Scientist: An arginine sits at the centre of this helical site, among leucines and lysines. The target is a Thiolapillus protein annotated as containing a type I restriction enzyme HindI endonuclease subunit-like C-terminal domain, and the binder is a nanobody.

Target: MTDAIQKYTNRGLTSAQVIEELIKLAQEIAADKPPPGMTEDEFAFYEALRENESAVREMGDPILKALAHELTDKLRKSATIDWQKRETARARMRLLVKVLLTKYKYPPDKQPDAVEKVIAQAELYADLWAVEHA

Starting nanobody: QVQLAETGGGLVQPGGARTLSCAASESVLDILFLGWYRQAPGKPRELVAEIANPTLSDYGDSLKGRFTISRDNAANTVNLQMNNLAPEDTALYYCNAYVDEEDGYEDYWGQGTQVTVSS

The two are predicted to dock like this:
């Protein structure tokens, strides 16, 4: 991001080159936004799940999006205040994630890593989800 | 409303084995998670084992291998096989059901069954 601006100032790029770099930067910013119809937490789960190249290859994008959607729905429903700080509540969230990964046939050898990544993302949303249920 | 009744507790010698059983008032197939928790004096309640439909289970740290959870659909029970028991396994053991309700997930607990391993 900053690198493109620095290239402009250091190398004297033409107006067309500057415009092209700004378009590229805007596309990178837009790519970080959730697609229409996907919430921020759902998109975070989707991105975490697709970090495994074998999952993208074996399941395909539509199935990964469906899994992310159901993860969001089920984990929001299971979230209670401070769940991430209580061992029993965290264990239940992990088991629920494992159930959903198995349901959608997420590659078995990659499931432990995916569980950890999904739980890490859910912890970032813990306070938000608790308020929504309160 | 799920009612849970634990049986199988009692006094056990070190190295011994014991099976706990939990009868549920609802079909065990309709319960999201069925499990066993334990609480020793002065300690918080901790997970022992939990089973989800159909085949997934989870265990408390270092209990896998000694403890095995299973579902008996014919008897409508969830059972905990405990092997190689030690005095540190002494606790009140609770059956738990985690149920998918219309307004959220709900916990139901039994009254517990005491397991005492002699020192």
């Amino acid at each position: 991001m900053t690198d493109a601006i620095q290239k402009y100032t250091n190398r004297g790029l033409t107006s067309a080159q500057v415009i092209e770099e700004l378009i590229k930067l805007a596309q990178e910013i837009a790519a970080d936004k959730p697609p229409p119809g996907m919430t921020e937490d759902e998109f975070a789960f989707y991105e975490a799940l697709r970090e495994n190249e074998s999952a993208v290859r074996e399941m395909g994008d539509p199935i990964l999006k469906a899994l992310a959607h159901e993860l969001t729905d089920k984990l929001r429903k299971s979230a209670t205040i401070d769940w991430q700080k209580r061992e029993t509540a965290r264990a239940r969230m992990r088991l629920l994630v494992k159930v959903l990964l198995t349901k959608y046939k997420y590659p078995p050898d990659k499931q432990p890593d995916a569980v950890e990544k999904v739980i890490a993302q859910a912890e970032l949303y813990a306070d938000l989800w608790a308020v929504e249920h309160a | 409303q799920v009612q849970l009744a634990e049986t199988g507790g009692g006094l056990v010698q070190p190295g011994g084995a014991r099976t706990l059983s939990c009868a549920a008032s609802e079909s065990v197939l309709d319960i999201l998670f069925l499990g066993w928790y334990r609480q020793a004096p002065g300690k918080p309640r901790e997970l022992v084992a939990e089973i989800a439909n159909p085949t997934l289970s989870d265990y408390g740290d270092s209990l896998k291998g000694r403890f095995t959870i299973s579902r008996d659909n014919a008897a409508n029970t969830v059972n905990l096989q405990m092997n190689n028991l030690a005095p540190e396994d002494t606790a009140l053991y609770y059956c738990n059901a985690y149920v998918d309700e219309e307004d959220g997930y709900e916990d139901y607990w039994g009254q517990g069954t005491q397991v005492t391993v002699s020192s």

How does the nanobody meet that arginine?

Colleague: It surrounds the target's Arg92. Glu50 and Asp107 form salt bridges to it, Tyr37 and Asn96 make hydrogen bonds, and Phe33 and Tyr98 pack against it. Numbering runs sequentially along each chain, without an antibody scheme. Every structure here, and every gain, loss or tie, is computed rather than measured.

Scientist: Each step alters the working design, the best nanobody so far. Does F33P with D58Y improve binding, or is it a liability?

Colleague: It's a predicted liability, so we keep the starting design. Phe33 in CDR1 lies against the target's Arg92, Leu95 and Leu96, while Asp58 in CDR2 pairs with target Lys98. The variant can't be placed reliably, but losing either a broad ring or a matching charge could hurt.

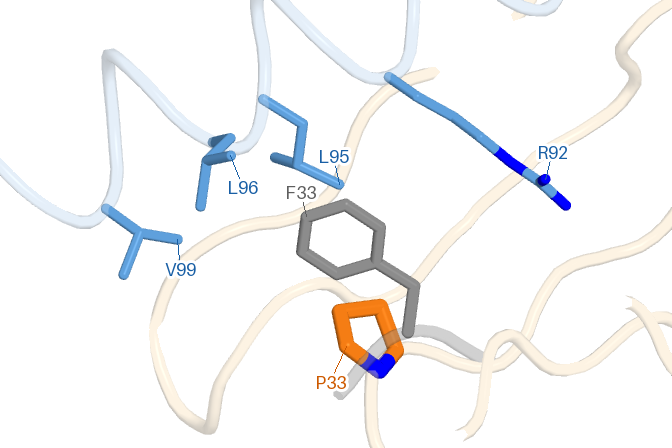
F33P is laid onto the earlier pose near Arg92, Leu95, Leu96 and Val99, with the old side chain gray, the new one orange and target residues blue. Each close-up shows one of several predicted models, with close polar atoms joined by dashes; the description keeps to bonds found in a majority of the models.

Scientist: Consider Y98R, D103Y and G104P in CDR3. Do they raise, lower or preserve binding?

Colleague: They lower it in the prediction, and we drop them. Tyr98 hydrogen-bonds to target Ser78 and rests on Arg92, whereas Asp103 and Gly104 hardly engage the target. No dependable pose emerges. Arginine might be repelled by Arg92, or proline might constrain the loop.

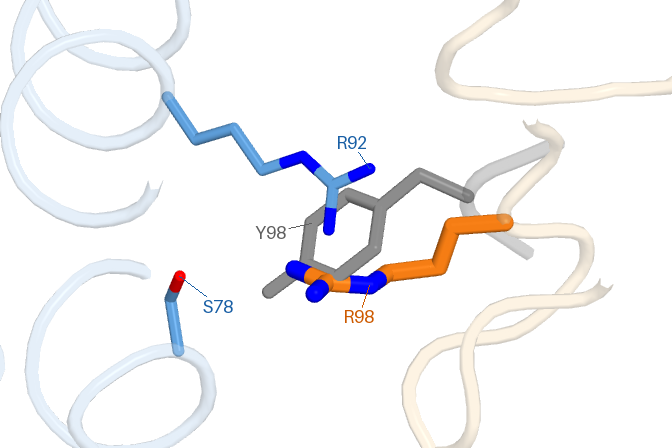
Y98R is overlaid on the earlier pose beside target Ser78 and Arg92.

Scientist: Can you say whether F33Y, Y98R and D100E improve affinity?

Colleague: No, predicted affinity drops, and the working design stands. Both rings against target Arg92 change, as does Asp100, the CDR3 partner of target Lys77. The binding geometry is again uncertain. Y98R is shared with the previous step, which makes it a suspect without isolating it.

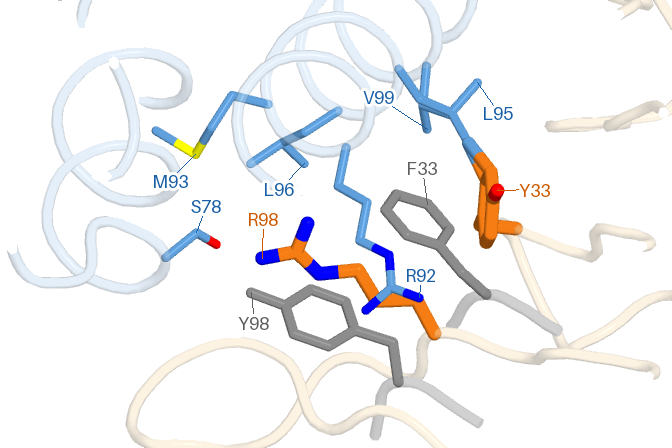
F33Y and Y98R are shown with target Ser78, Arg92, Leu95 and Leu96.

Scientist: Tell me if P54N, G104E and Y105F compromise binding.

Colleague: They don't; they greatly strengthen predicted binding, and all three enter the working design. Tyr105 packs on target Lys77 and Ser78, and Phe105 adds Lys74 and Leu96, so shedding the hydroxyl may suit these partly greasy surroundings. In CDR2, Asn54 reaches target Val99, where proline had no lasting contact. Glu104, like glycine, only grazes Lys77. The nanobody's Asp100 gains a salt bridge to Lys74, while its Ala52 leaves Leu95. The credit can't be divided.

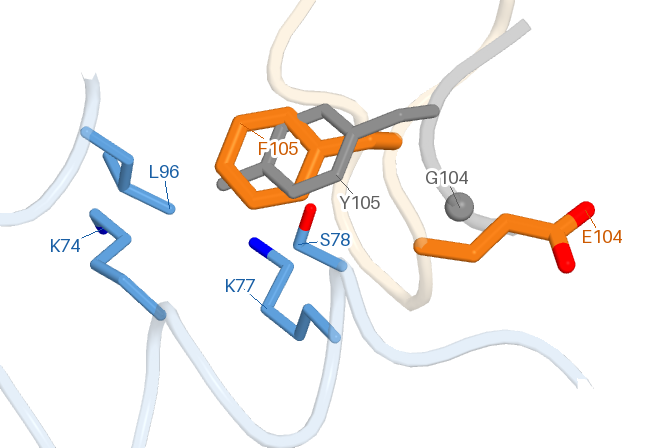
Y105F and G104E appear with target Lys74, Lys77, Ser78 and Leu96.

Scientist: Is E102M with D107T an improvement or a liability?

Colleague: A liability, by prediction, and it's set aside. Asp107 in CDR3 forms a salt bridge with target Arg92, which neutral threonine scarcely reaches. Position 102 only brushes target Lys77 either way, so the lost charge pair is the likelier cause.

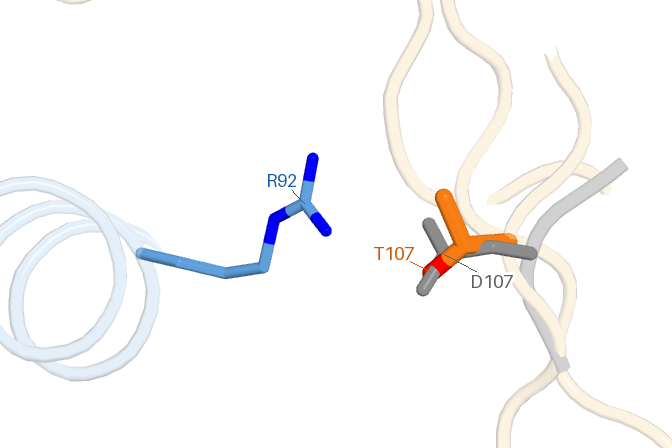
D107T is shown next to target Arg92.

Scientist: Consider Y98R with E101G. Does binding rise, fall or hold?

Colleague: It's predicted to fall sharply, so neither stays. Arg98 hydrogen-bonds to the backbone of target Arg92, but gives up tyrosine's bond to Ser78 and brings two positive charges together. The nanobody's Phe33 also trades Arg92 for Val99. Gly101 retains glutamate's backbone bond to target Lys77, which points toward position 98, though glycine could loosen the loop.

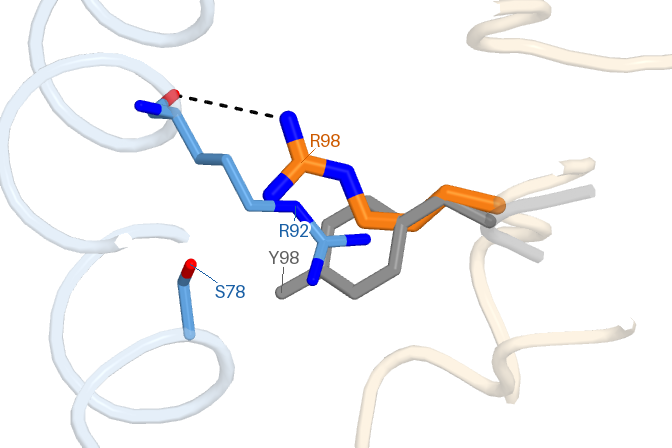
Y98R is shown with target Ser78 and Arg92.

Scientist: Would S57T, N96D and E102D improve affinity?

Colleague: No, computed affinity drops a long way, and we discard them. Asp96 in CDR3 turns asparagine's hydrogen bond with target Arg92 into a salt bridge, while positions 57 and 102 remain marginal. The contacts don't explain the loss. Possibly another acid is costly around an arginine already paired with Glu50 and Asp107.

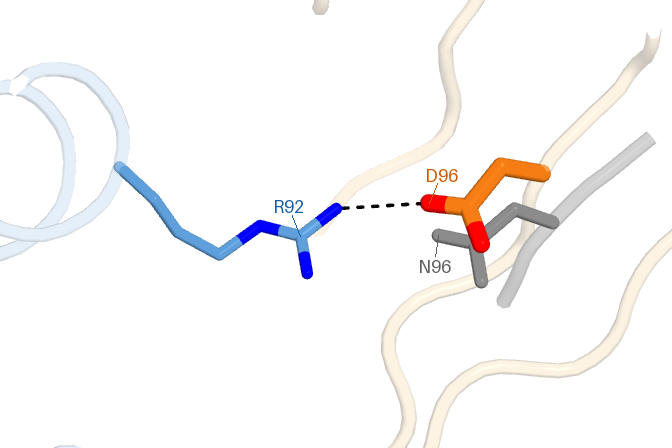
N96D is drawn beside target Arg92.

Scientist: Tell me if D58E alone compromises binding.

Colleague: It doesn't; it strengthens predicted binding and joins the working design. By now Asp58 only skims target Ala91 and Leu95. Glutamate, one carbon longer, packs on both and forms salt bridges with Arg94 and Lys98, so reach seems to matter. The nanobody's Leu47 and Leu56 pick up target Thr88 and Thr102, respectively. Its Asn54 loses Val99, Asp100 loses Lys74, and Phe105 loses Leu96.

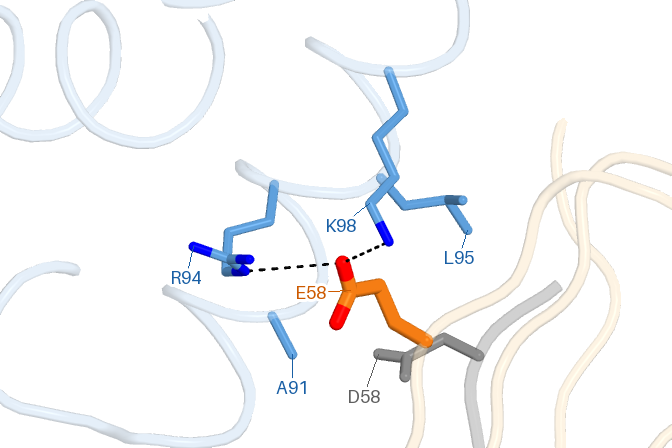
D58E is shown among target Ala91, Arg94, Leu95 and Lys98.

Scientist: Does I51F with F105K help binding, or is it a liability?

Colleague: It's a severe predicted liability, and both are dropped. Ile51 in CDR2 hardly meets target Leu95, while Phe105 lies against Lys77 and Ser78. The variant has no trustworthy pose. Lysine would replace a ring with positive charge near target lysines, and the bulkier Phe51 might disturb the nanobody itself.

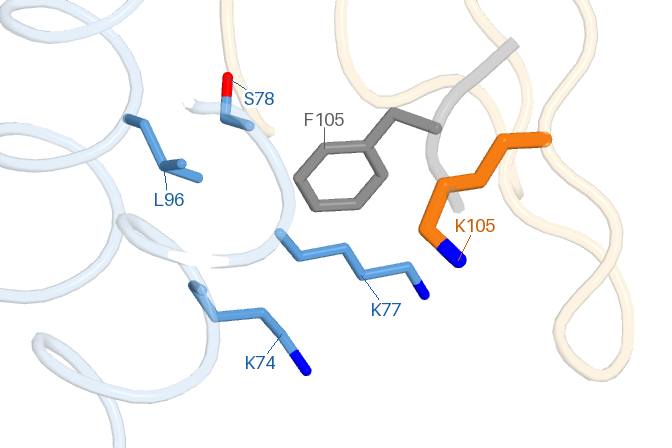
F105K is laid onto the earlier pose near target Lys74, Lys77, Ser78 and Leu96.

Scientist: Consider L32I and E50F. Do they raise, lower or preserve binding?

Colleague: They lower it in the model, so we leave them out. Phe50 in CDR2 packs on target Ala91, Arg92 and Leu95, but can't replace glutamate's salt bridge to Arg92, the probable cost. Position 32 in CDR1 remains barely in touch with target Leu96. The nanobody's Asp100 regains Lys74, while Leu56 loses Thr102 and Glu58 loses Ala91.

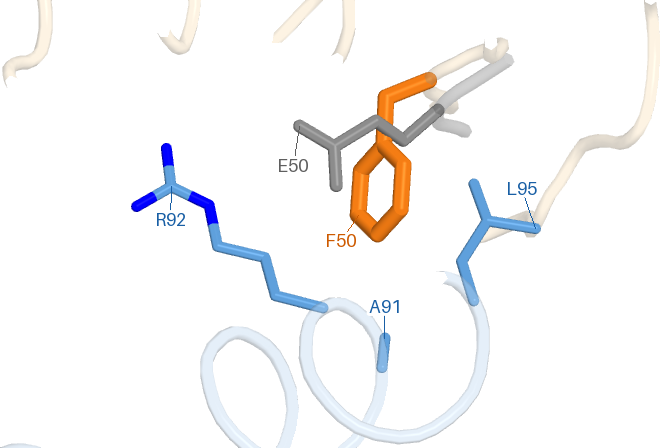
E50F is shown with target Ala91, Arg92 and Leu95.

Scientist: Can you say whether Y98P, E101K and D103N improve affinity?

Colleague: No, predicted affinity drops steeply, and none is kept. Pro98 still touches target Arg92 but lacks tyrosine's bond to Ser78. Lys101 keeps the backbone bond to target Lys77, and Asn103 stays peripheral. Losing the ring and making the loop less acidic could both hurt, despite added contacts from Phe33 to target Val99 and Asp100 to target Lys74.

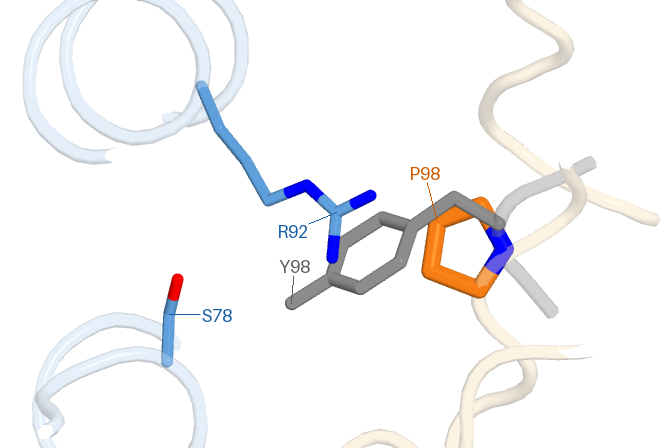
Y98P appears beside target Ser78 and Arg92.

Scientist: Tell me if S57T with D100E compromises binding.

Colleague: It doesn't; predicted binding strengthens, and both go into the working design. Asp100 pairs only with target Lys77, whereas the longer Glu100 bridges Lys74 and Lys77, although it approaches the like-charged Asp73. Thr57 keeps serine's backbone bond to target Lys98. The nanobody's Ala52 and Phe105 recover Leu95 and Leu96, Glu102 gains a backbone bond to Lys77, and Leu56 loses Thr102. Glutamate's reach is a plausible explanation, but isn't tested alone.

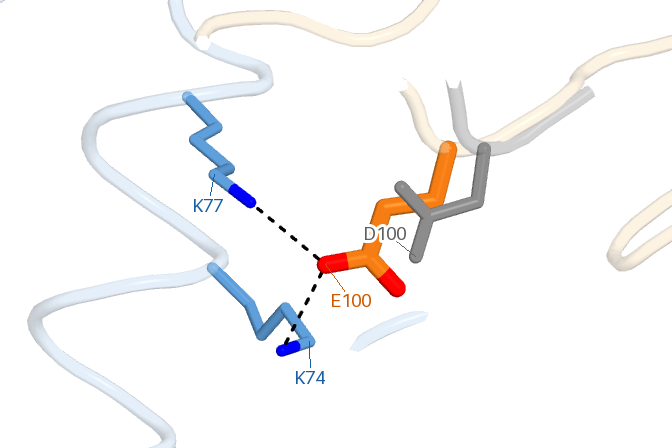
D100E is shown with target Lys74 and Lys77.

Scientist: Do T55G, Y98R and F105Y improve binding, or are they a liability?

Colleague: They're a major predicted liability, and the working design stays. The nanobody adopts a different pose: position 98 leaves target Ser78 and Arg92 for Leu95, and position 105 abandons its patch around Lys77 for Leu95 and Val99. Position 55 in CDR2 has no stable contact either way. Changing both CDR3 rings may remove what holds the loop in place.

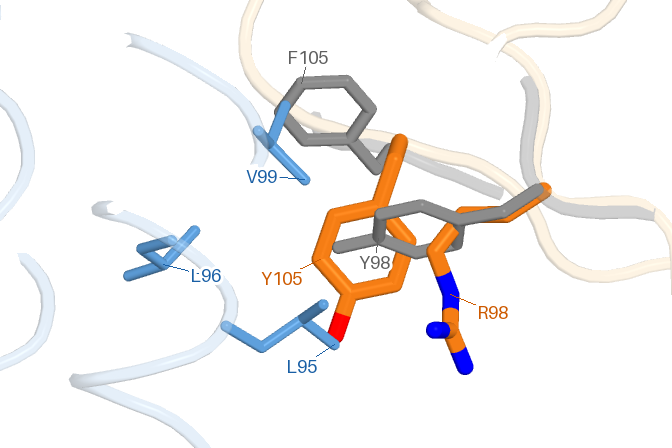
F105Y and Y98R are shown near target Leu95, Leu96 and Val99, with the old binder laid onto the new pose.

Scientist: Consider Y98D with D107W. Where does binding go?

Colleague: Far down, in the prediction, so both are rejected. Target Arg92 would lose the ring of Tyr98 and the charge of Asp107, and Ser78 its tyrosine partner. With no reliable pose, I can only infer that an acid and a ring can't swap places here.

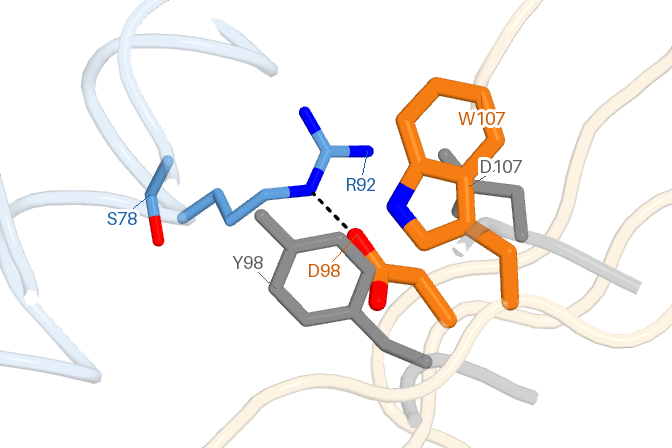
Y98D and D107W are drawn with target Ser78 and Arg92.

Scientist: Would E101Q and D103E improve affinity?

Colleague: No, predicted affinity is about steady, and the working design is unchanged. Position 101 bonds to target Lys77 through the backbone, which glutamine preserves, and position 103 only grazes that lysine with either acid. That probably explains the tolerance.

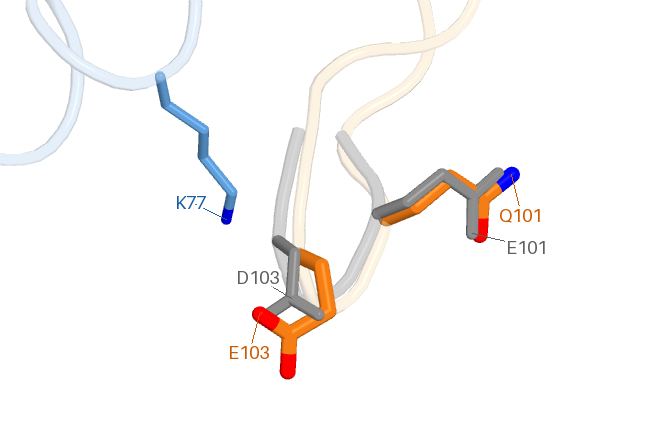
E101Q and D103E are shown near target Lys77.

Scientist: Tell me if Y98H alone compromises binding.

Colleague: Yes, predicted binding is compromised, so tyrosine stays. Histidine packs on target Arg92 and hydrogen-bonds to it, but loses the bond to Ser78. The nanobody's Glu100 moves clear of target Asp73, without making up the loss. This single change suggests that tyrosine's size and hydroxyl matter beyond simply providing a ring.

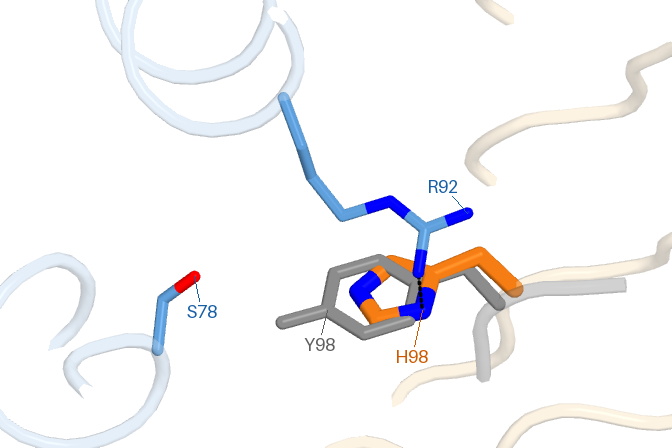
Y98H is shown with target Ser78 and Arg92.

Scientist: Does L56Q improve binding, or is it a liability?

Colleague: Neither; it's predicted to be roughly neutral, and leucine remains. Leu56 in CDR2 packs on target Lys98 and Val99. Glutamine keeps the Lys98 contact and hydrogen-bonds to Thr102 and the Val99 backbone, while the nanobody's Glu100 again clears Asp73. Polar bonds appear to offset the lost greasy contact.

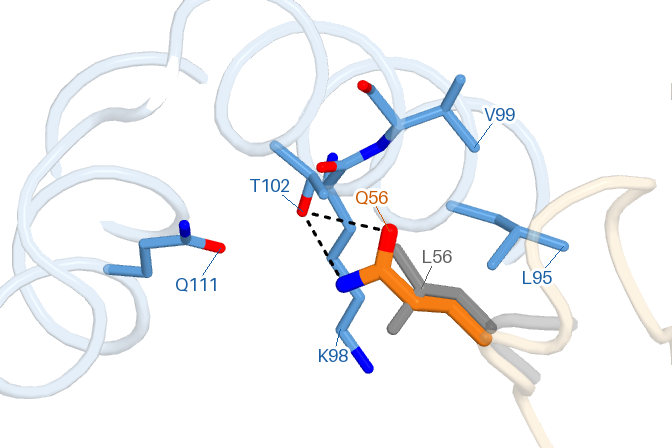
L56Q is shown with target Lys98, Val99 and Thr102.

Scientist: Which design comes out best overall?

Colleague: The one carrying P54N, S57T, D58E, D100E, G104E and Y105F. Its predicted binding is far better than at the start, and its interface is modelled with confidence.

Final nanobody: QVQLAETGGGLVQPGGARTLSCAASESVLDILFLGWYRQAPGKPRELVAEIANNTLTEYGDSLKGRFTISRDNAANTVNLQMNNLAPEDTALYYCNAYVEEEDEFEDYWGQGTQVTVSS

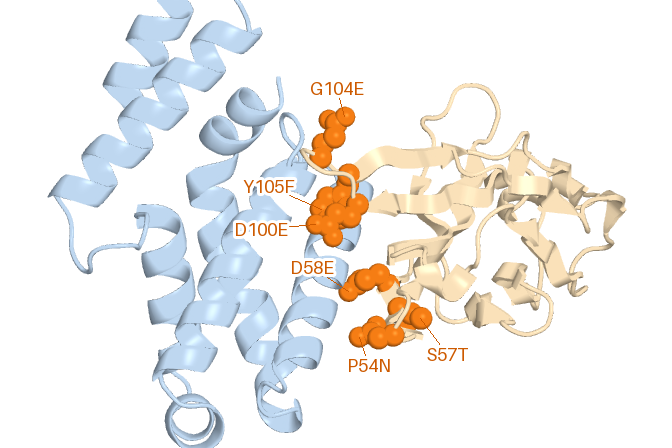
The final complex shows the target in pale blue and the binder in pale orange, with side chains that differ from the start as orange spheres.

Scientist: So what does this target want from a binder?

Colleague: The predictions favor keeping target Arg92 enclosed by the acids Glu50 and Asp107, the neutral hydrogen-bonders Tyr37 and Asn96, and the rings Phe33 and Tyr98, with Tyr98 also reaching Ser78. On the flanks they favor long acids: Glu58 for target Arg94 and Lys98, and probably Glu100 for Lys74 and Lys77. Phenylalanine appears to suit position 105, against those last two lysines and Leu96. Positions 56, 101 and 103 tolerate the alternatives in the neutral steps. The predictions argue against replacing Tyr98, adding positive charge to CDR3, removing Arg92's acidic partners or crowding it with another, though most of those warnings rest on combined changes.